User: The target is nucleoid-associated protein HY524_01085 from Berkelbacteria bacterium. Which site does this antibody Fv face?

Target: MAGMFDQAKALLKAKKVQSELAKTEIEANGGDGLVTVIFTADLKLKSIVIDPSLLAPDEKLTLERLLKESITQALQQAQQIAAEKTKTVMQELGVRIPGL

Starting Fv: VH: EVQLLESGGGLVQPGGSLRLSCAASGFTFSKYVMSWVRQAPGKGLEWVSSISQSGSTTYYADSVKGRFTISRDNSKNTLYLQMNSLRAEDTAVYYCARLVYPDYGNTNEEPVWGQGTTVTVSS VL: QAVLTQPASLSASPGASASLTCTLRSGIIVKLRYIYWYQQKPGSPPQYLLRYESDSDKQQGSGVPSRFSGSKDASANAGILLISGLQSEDEADYYCMIHRNRRAVFGGGTKLTVL

Advisor: The modelled site spans target strands, loops and helices, mixing acidic E27, D32 and D51 with hydrophobic I26 and L34. HC and LC mark the antibody's heavy and light chains, each numbered sequentially. Every structure here, like every gain, loss or neutral effect, is a computed estimate rather than a measurement.

User: Each step is compared with the baseline, the best design so far. What do LC R100K and R102Q do to the starting Fv?

Advisor: They bring a large predicted loss. LC R100 originally forms a salt bridge with target E27, while LC R102 pairs with target D51 and rests against L34. The variant cannot be placed reliably. Glutamine's lack of charge may matter, but the two effects are not separated.

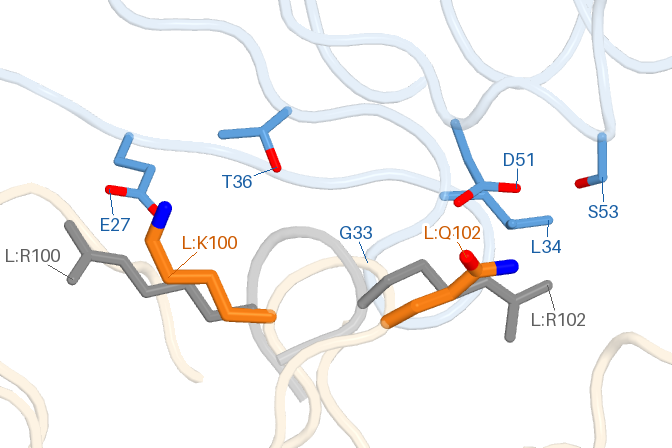
LC R100K and R102Q overlaid on the baseline pose, with old side chains gray, new ones orange, and target residues including E27, L34 and D51 blue. Only one of the repeated predictions is pictured each time, with dashes for its possible hydrogen bonds; some don't hold up in repeat predictions, and the text doesn't count them.

User: What about LC I28L with Y34F?

Advisor: Predicted affinity decreases. In the baseline, LC I28 lies against target E27 and LC Y34 against target D32. The new contacts are uncertain, so the altered branching, the missing hydroxyl or both could be responsible.

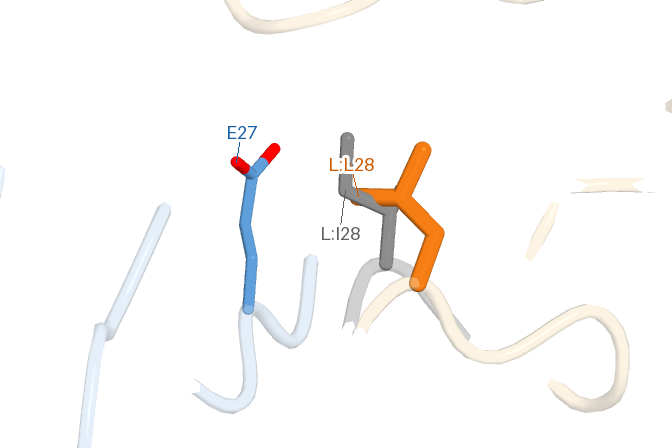
LC I28L beside target E27.

User: And LC R100W alone?

Advisor: It is expected to hurt badly. There is no dependable model of this complex, but tryptophan cannot form the salt bridge to target E27, and its bulk may fit poorly.

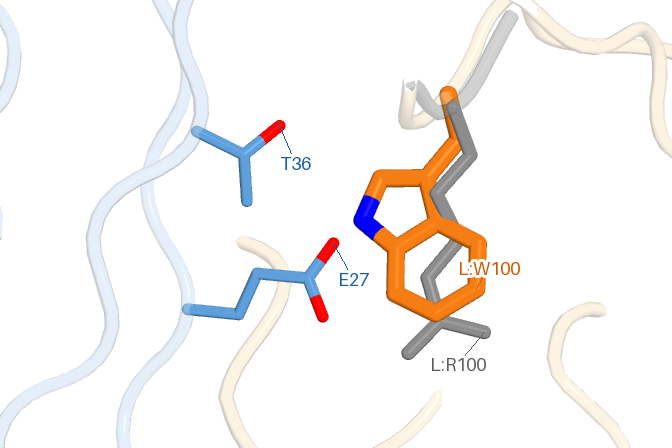
LC R100W overlaid on the baseline pose near target E27 and T36.

User: How do LC R33T and R100H fare?

Advisor: Predicted affinity decreases sharply. Both arginines form salt bridges with target E27, and LC R33 also contacts target N29. The variant's placement is unclear, but threonine and a mostly neutral histidine probably leave that acid without a charged partner.

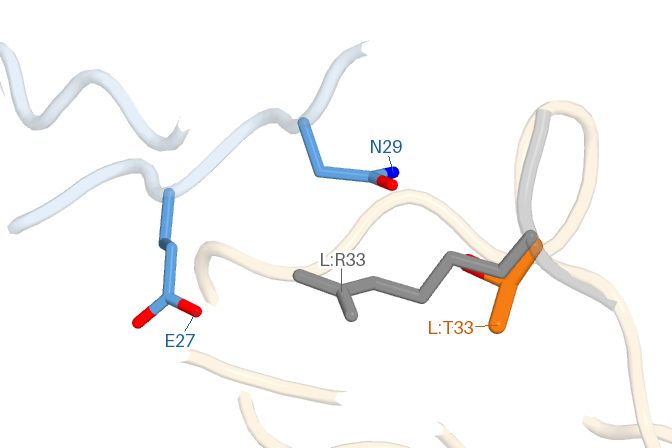
LC R33T overlaid on the baseline pose near target E27 and N29.

User: What happens with HC D103M?

Advisor: This is a predicted gain, and it becomes the baseline. The aspartate sits against target L34, whereas methionine also reaches G31 and L66. A flexible nonpolar chain plausibly suits those leucines better, and it removes a negative charge facing an acidic site. Elsewhere, LC N101 gains a backbone hydrogen bond with target G33 but loses its packing against T36, and LC R102 gains a hydrogen bond to target S53.

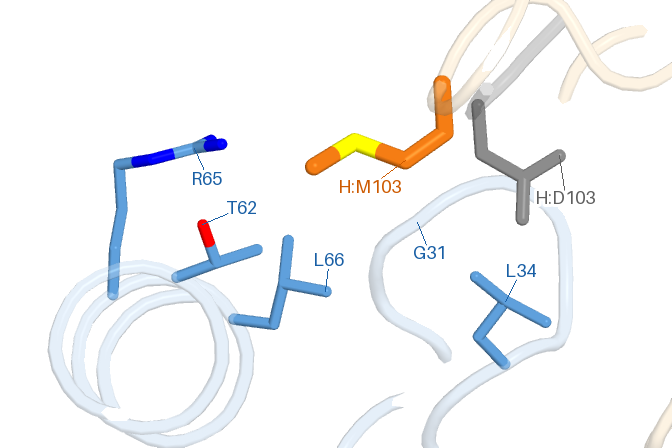
HC D103M with target G31, L34 and L66.

User: What does LC Y36I do?

Advisor: The predicted loss is large. The tyrosine leans against target D32 and hydrogen-bonds to it. Isoleucine is shorter and has no hydroxyl, which may explain the result, although its own contacts cannot be modelled reliably.

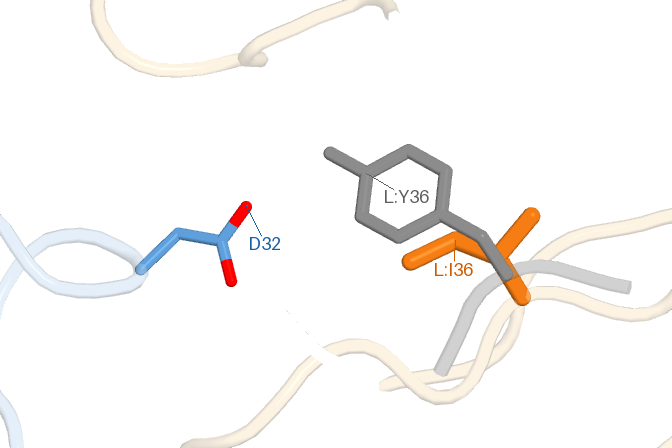
LC Y36I beside target D32.

User: And LC K31T?

Advisor: Predicted affinity is essentially unchanged, so the baseline keeps lysine. Both residues hydrogen-bond to target Q73 through the backbone. Threonine adds another hydrogen bond to it, yet that extra contact brings no clear benefit.

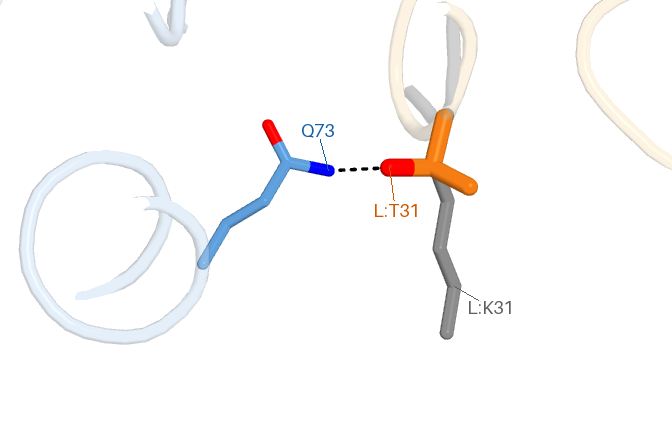
LC K31T beside target Q73.

User: What about LC I29L with R33N?

Advisor: Predicted affinity increases, and both mutations carry forward. Leucine at LC 29 keeps the backbone hydrogen bond with target E27 and the contacts with I26, Q73 and Q77, though it no longer nestles against E27. Asparagine at LC 33 gives up the salt bridge to target E27 and only grazes N29.

Meanwhile, HC Y101 comes against target L34, and LC K31 gains a hydrogen bond to target Q73. The interface may settle more favorably overall, but neither mutation can be credited alone.

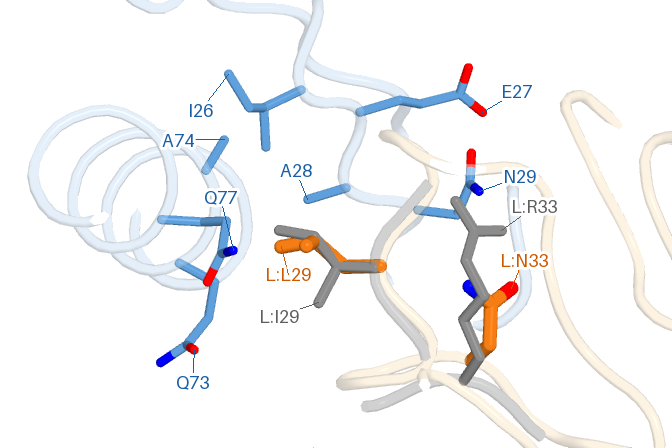
LC I29L and R33N with target I26, E27, N29, Q73 and Q77.

User: How does a step combining LC N33H and R100H turn out?

Advisor: It is expected to hurt greatly, and the variant's position on the target is unresolved. LC N33 only brushes target N29, whereas LC R100 supplies the remaining salt bridge to target E27. Losing the arginine is therefore the likelier cause, though this pair does not isolate it.

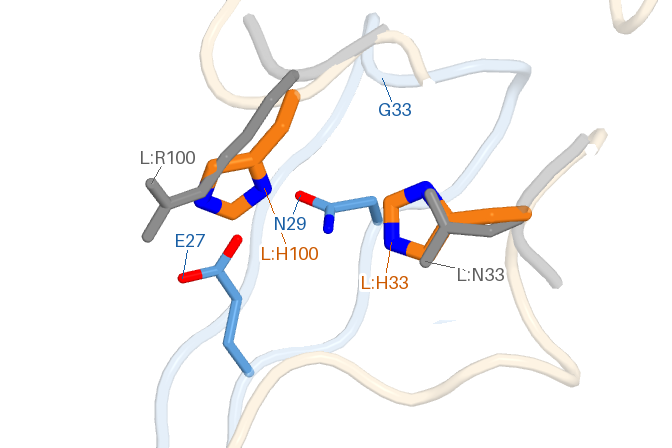
LC N33H and R100H overlaid on the baseline pose near target E27, N29 and G33.

User: And LC L32R with N33Q?

Advisor: The pair gives a predicted loss. Arginine at LC 32 keeps leucine's contact with target Q73 and adds a salt bridge to E69, but it also approaches the target's positive R65. Repulsion may offset the new pairing. Glutamine at LC 33 still only skims target N29, and LC K31 loses a hydrogen bond to target Q73.

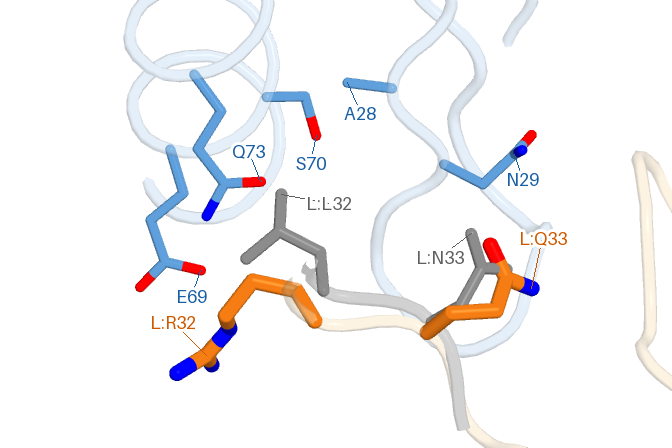
LC L32R and N33Q with target N29, E69, S70 and Q73.

User: What comes of HC L99I and Y104W?

Advisor: Together they are expected to help, and both join the baseline. At HC 104, tyrosine contacts target L34 and L54, while tryptophan lies against L34, S53 and E59 and hydrogen-bonds to E59. LC H99 also gains a hydrogen bond to target D32. The broader ring, with its NH donor, is a plausible explanation. Neither residue at HC 99 contacts the target consistently, but an indirect contribution remains possible.

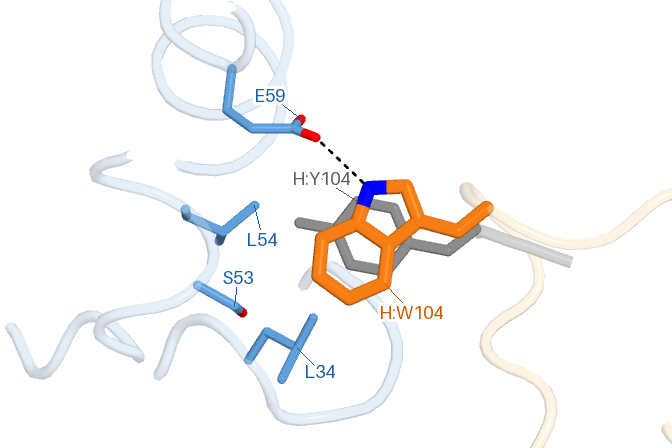
HC Y104W with target L34, S53, L54 and E59.

User: What about HC Y101R with LC N101F?

Advisor: The predicted effect is neutral, and neither is kept. At HC 101, arginine stays against target D32 and adds a salt bridge to it, but loses tyrosine's contact with L34. At LC 101, phenylalanine trades hydrogen bonds with target G33 and T36 for packing against T36 and V49. HC P102, M103 and W104 also lose their packing with target D32, G31 and S53, respectively. These changes may cancel out.

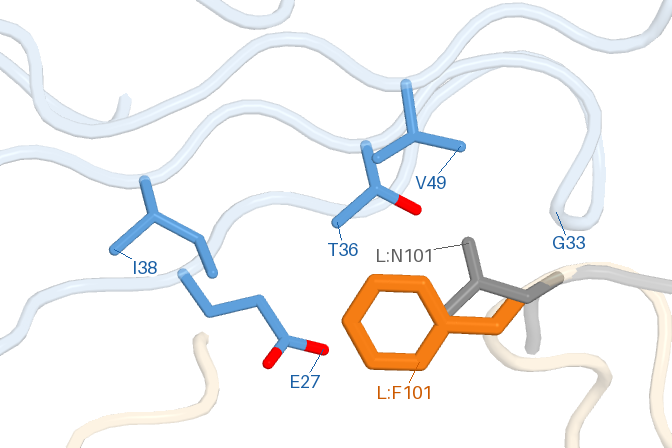
LC N101F with target G33, T36 and V49.

User: What does LC R100K do by itself?

Advisor: Predicted affinity decreases. Lysine retains the salt bridge to target E27, and the only contact lost is between HC M103 and target G31. The contacts explain little here, but arginine's longer reach and broad, flat charged group may offer something that charge alone does not.

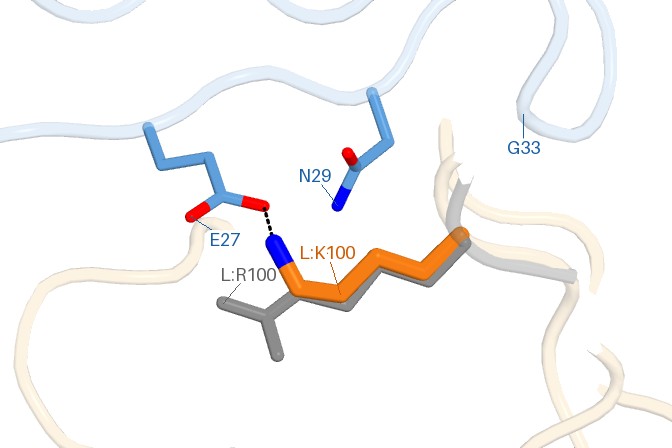
LC R100K with target E27, N29 and G33.

User: And HC W104F?

Advisor: Predicted affinity holds about level, so tryptophan stays. Phenylalanine still meets target L34 and S53, picks up L54 and loses E59. This suggests that aromatic packing can serve here without the hydrogen bond to E59.

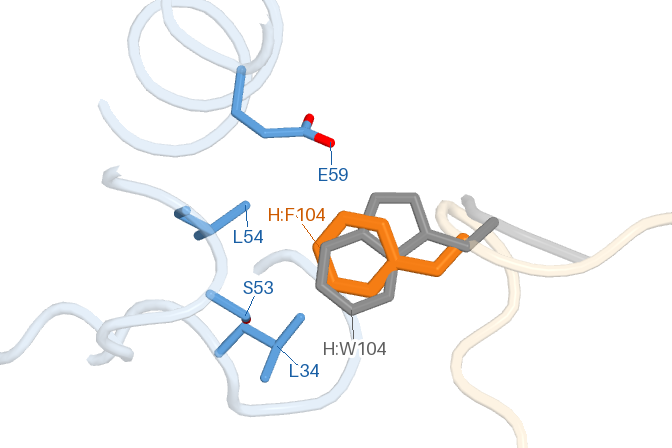
HC W104F with target L34, S53, L54 and E59.

User: How do HC V100I and LC R102H fare?

Advisor: They are expected to hurt, and the baseline stands. Histidine at LC 102 touches and hydrogen-bonds to target D51, but lacks arginine's salt bridge to it and its contact with L34. LC N101 also loses its hydrogen bond to target T36. At HC 100, a faint contact with target D32 gives way to none that persists. The lost charge pairing seems the likelier cause, though it is not isolated.

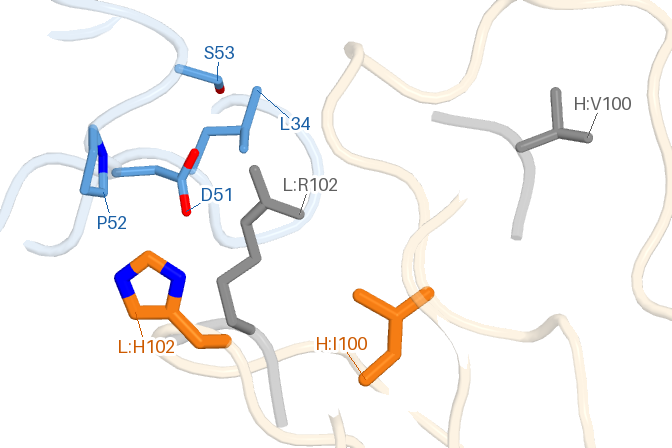
LC R102H and HC V100I with target L34, D51, P52 and S53.

User: Which design ranks highest overall?

Advisor: The one carrying HC L99I, D103M and Y104W with LC I29L and R33N. It shows a large predicted gain over the start, and its interface is modelled with confidence.

Its sequence: VH: EVQLLESGGGLVQPGGSLRLSCAASGFTFSKYVMSWVRQAPGKGLEWVSSISQSGSTTYYADSVKGRFTISRDNSKNTLYLQMNSLRAEDTAVYYCARIVYPMWGNTNEEPVWGQGTTVTVSS VL: QAVLTQPASLSASPGASASLTCTLRSGILVKLNYIYWYQQKPGSPPQYLLRYESDSDKQQGSGVPSRFSGSKDASANAGILLISGLQSEDEADYYCMIHRNRRAVFGGGTKLTVL

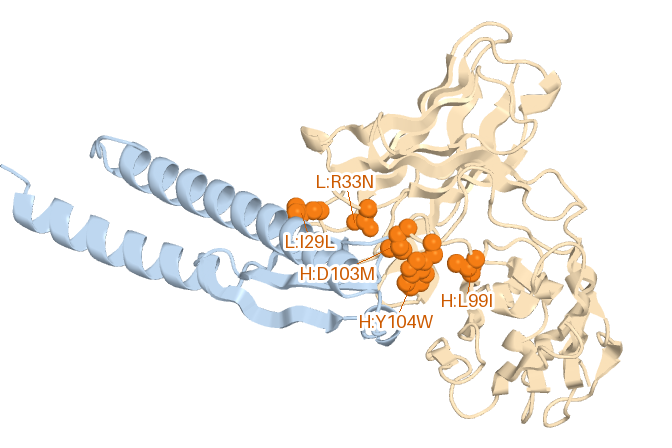
The whole final complex, with the target pale blue, the binder pale orange and side chains that differ from the start as orange spheres.

User: What does this target want from a binder?

Advisor: The predictions favor well-placed partners for its acids: arginine at LC 100 for target E27, tyrosine at LC 36 for target D32 and, judging from paired mutations only, arginine at LC 102 for target D51. Around target L34 they favor nonpolar bulk, with methionine at HC 103 and tryptophan or phenylalanine at HC 104. In the preferred model, LC G27 and L29 hold the backbone of target E27, while the leucines at LC 29 and 32 rest against target Q73.

They disfavor replacing LC R100, even with lysine, swapping LC Y36 for a short aliphatic chain, or leaving an acid at HC 103. Positive charge is not rewarded everywhere: the best design does without it at LC 33, and variants adding arginine at LC 32 or HC 101, each alongside another mutation, show no predicted gain despite their new salt bridges.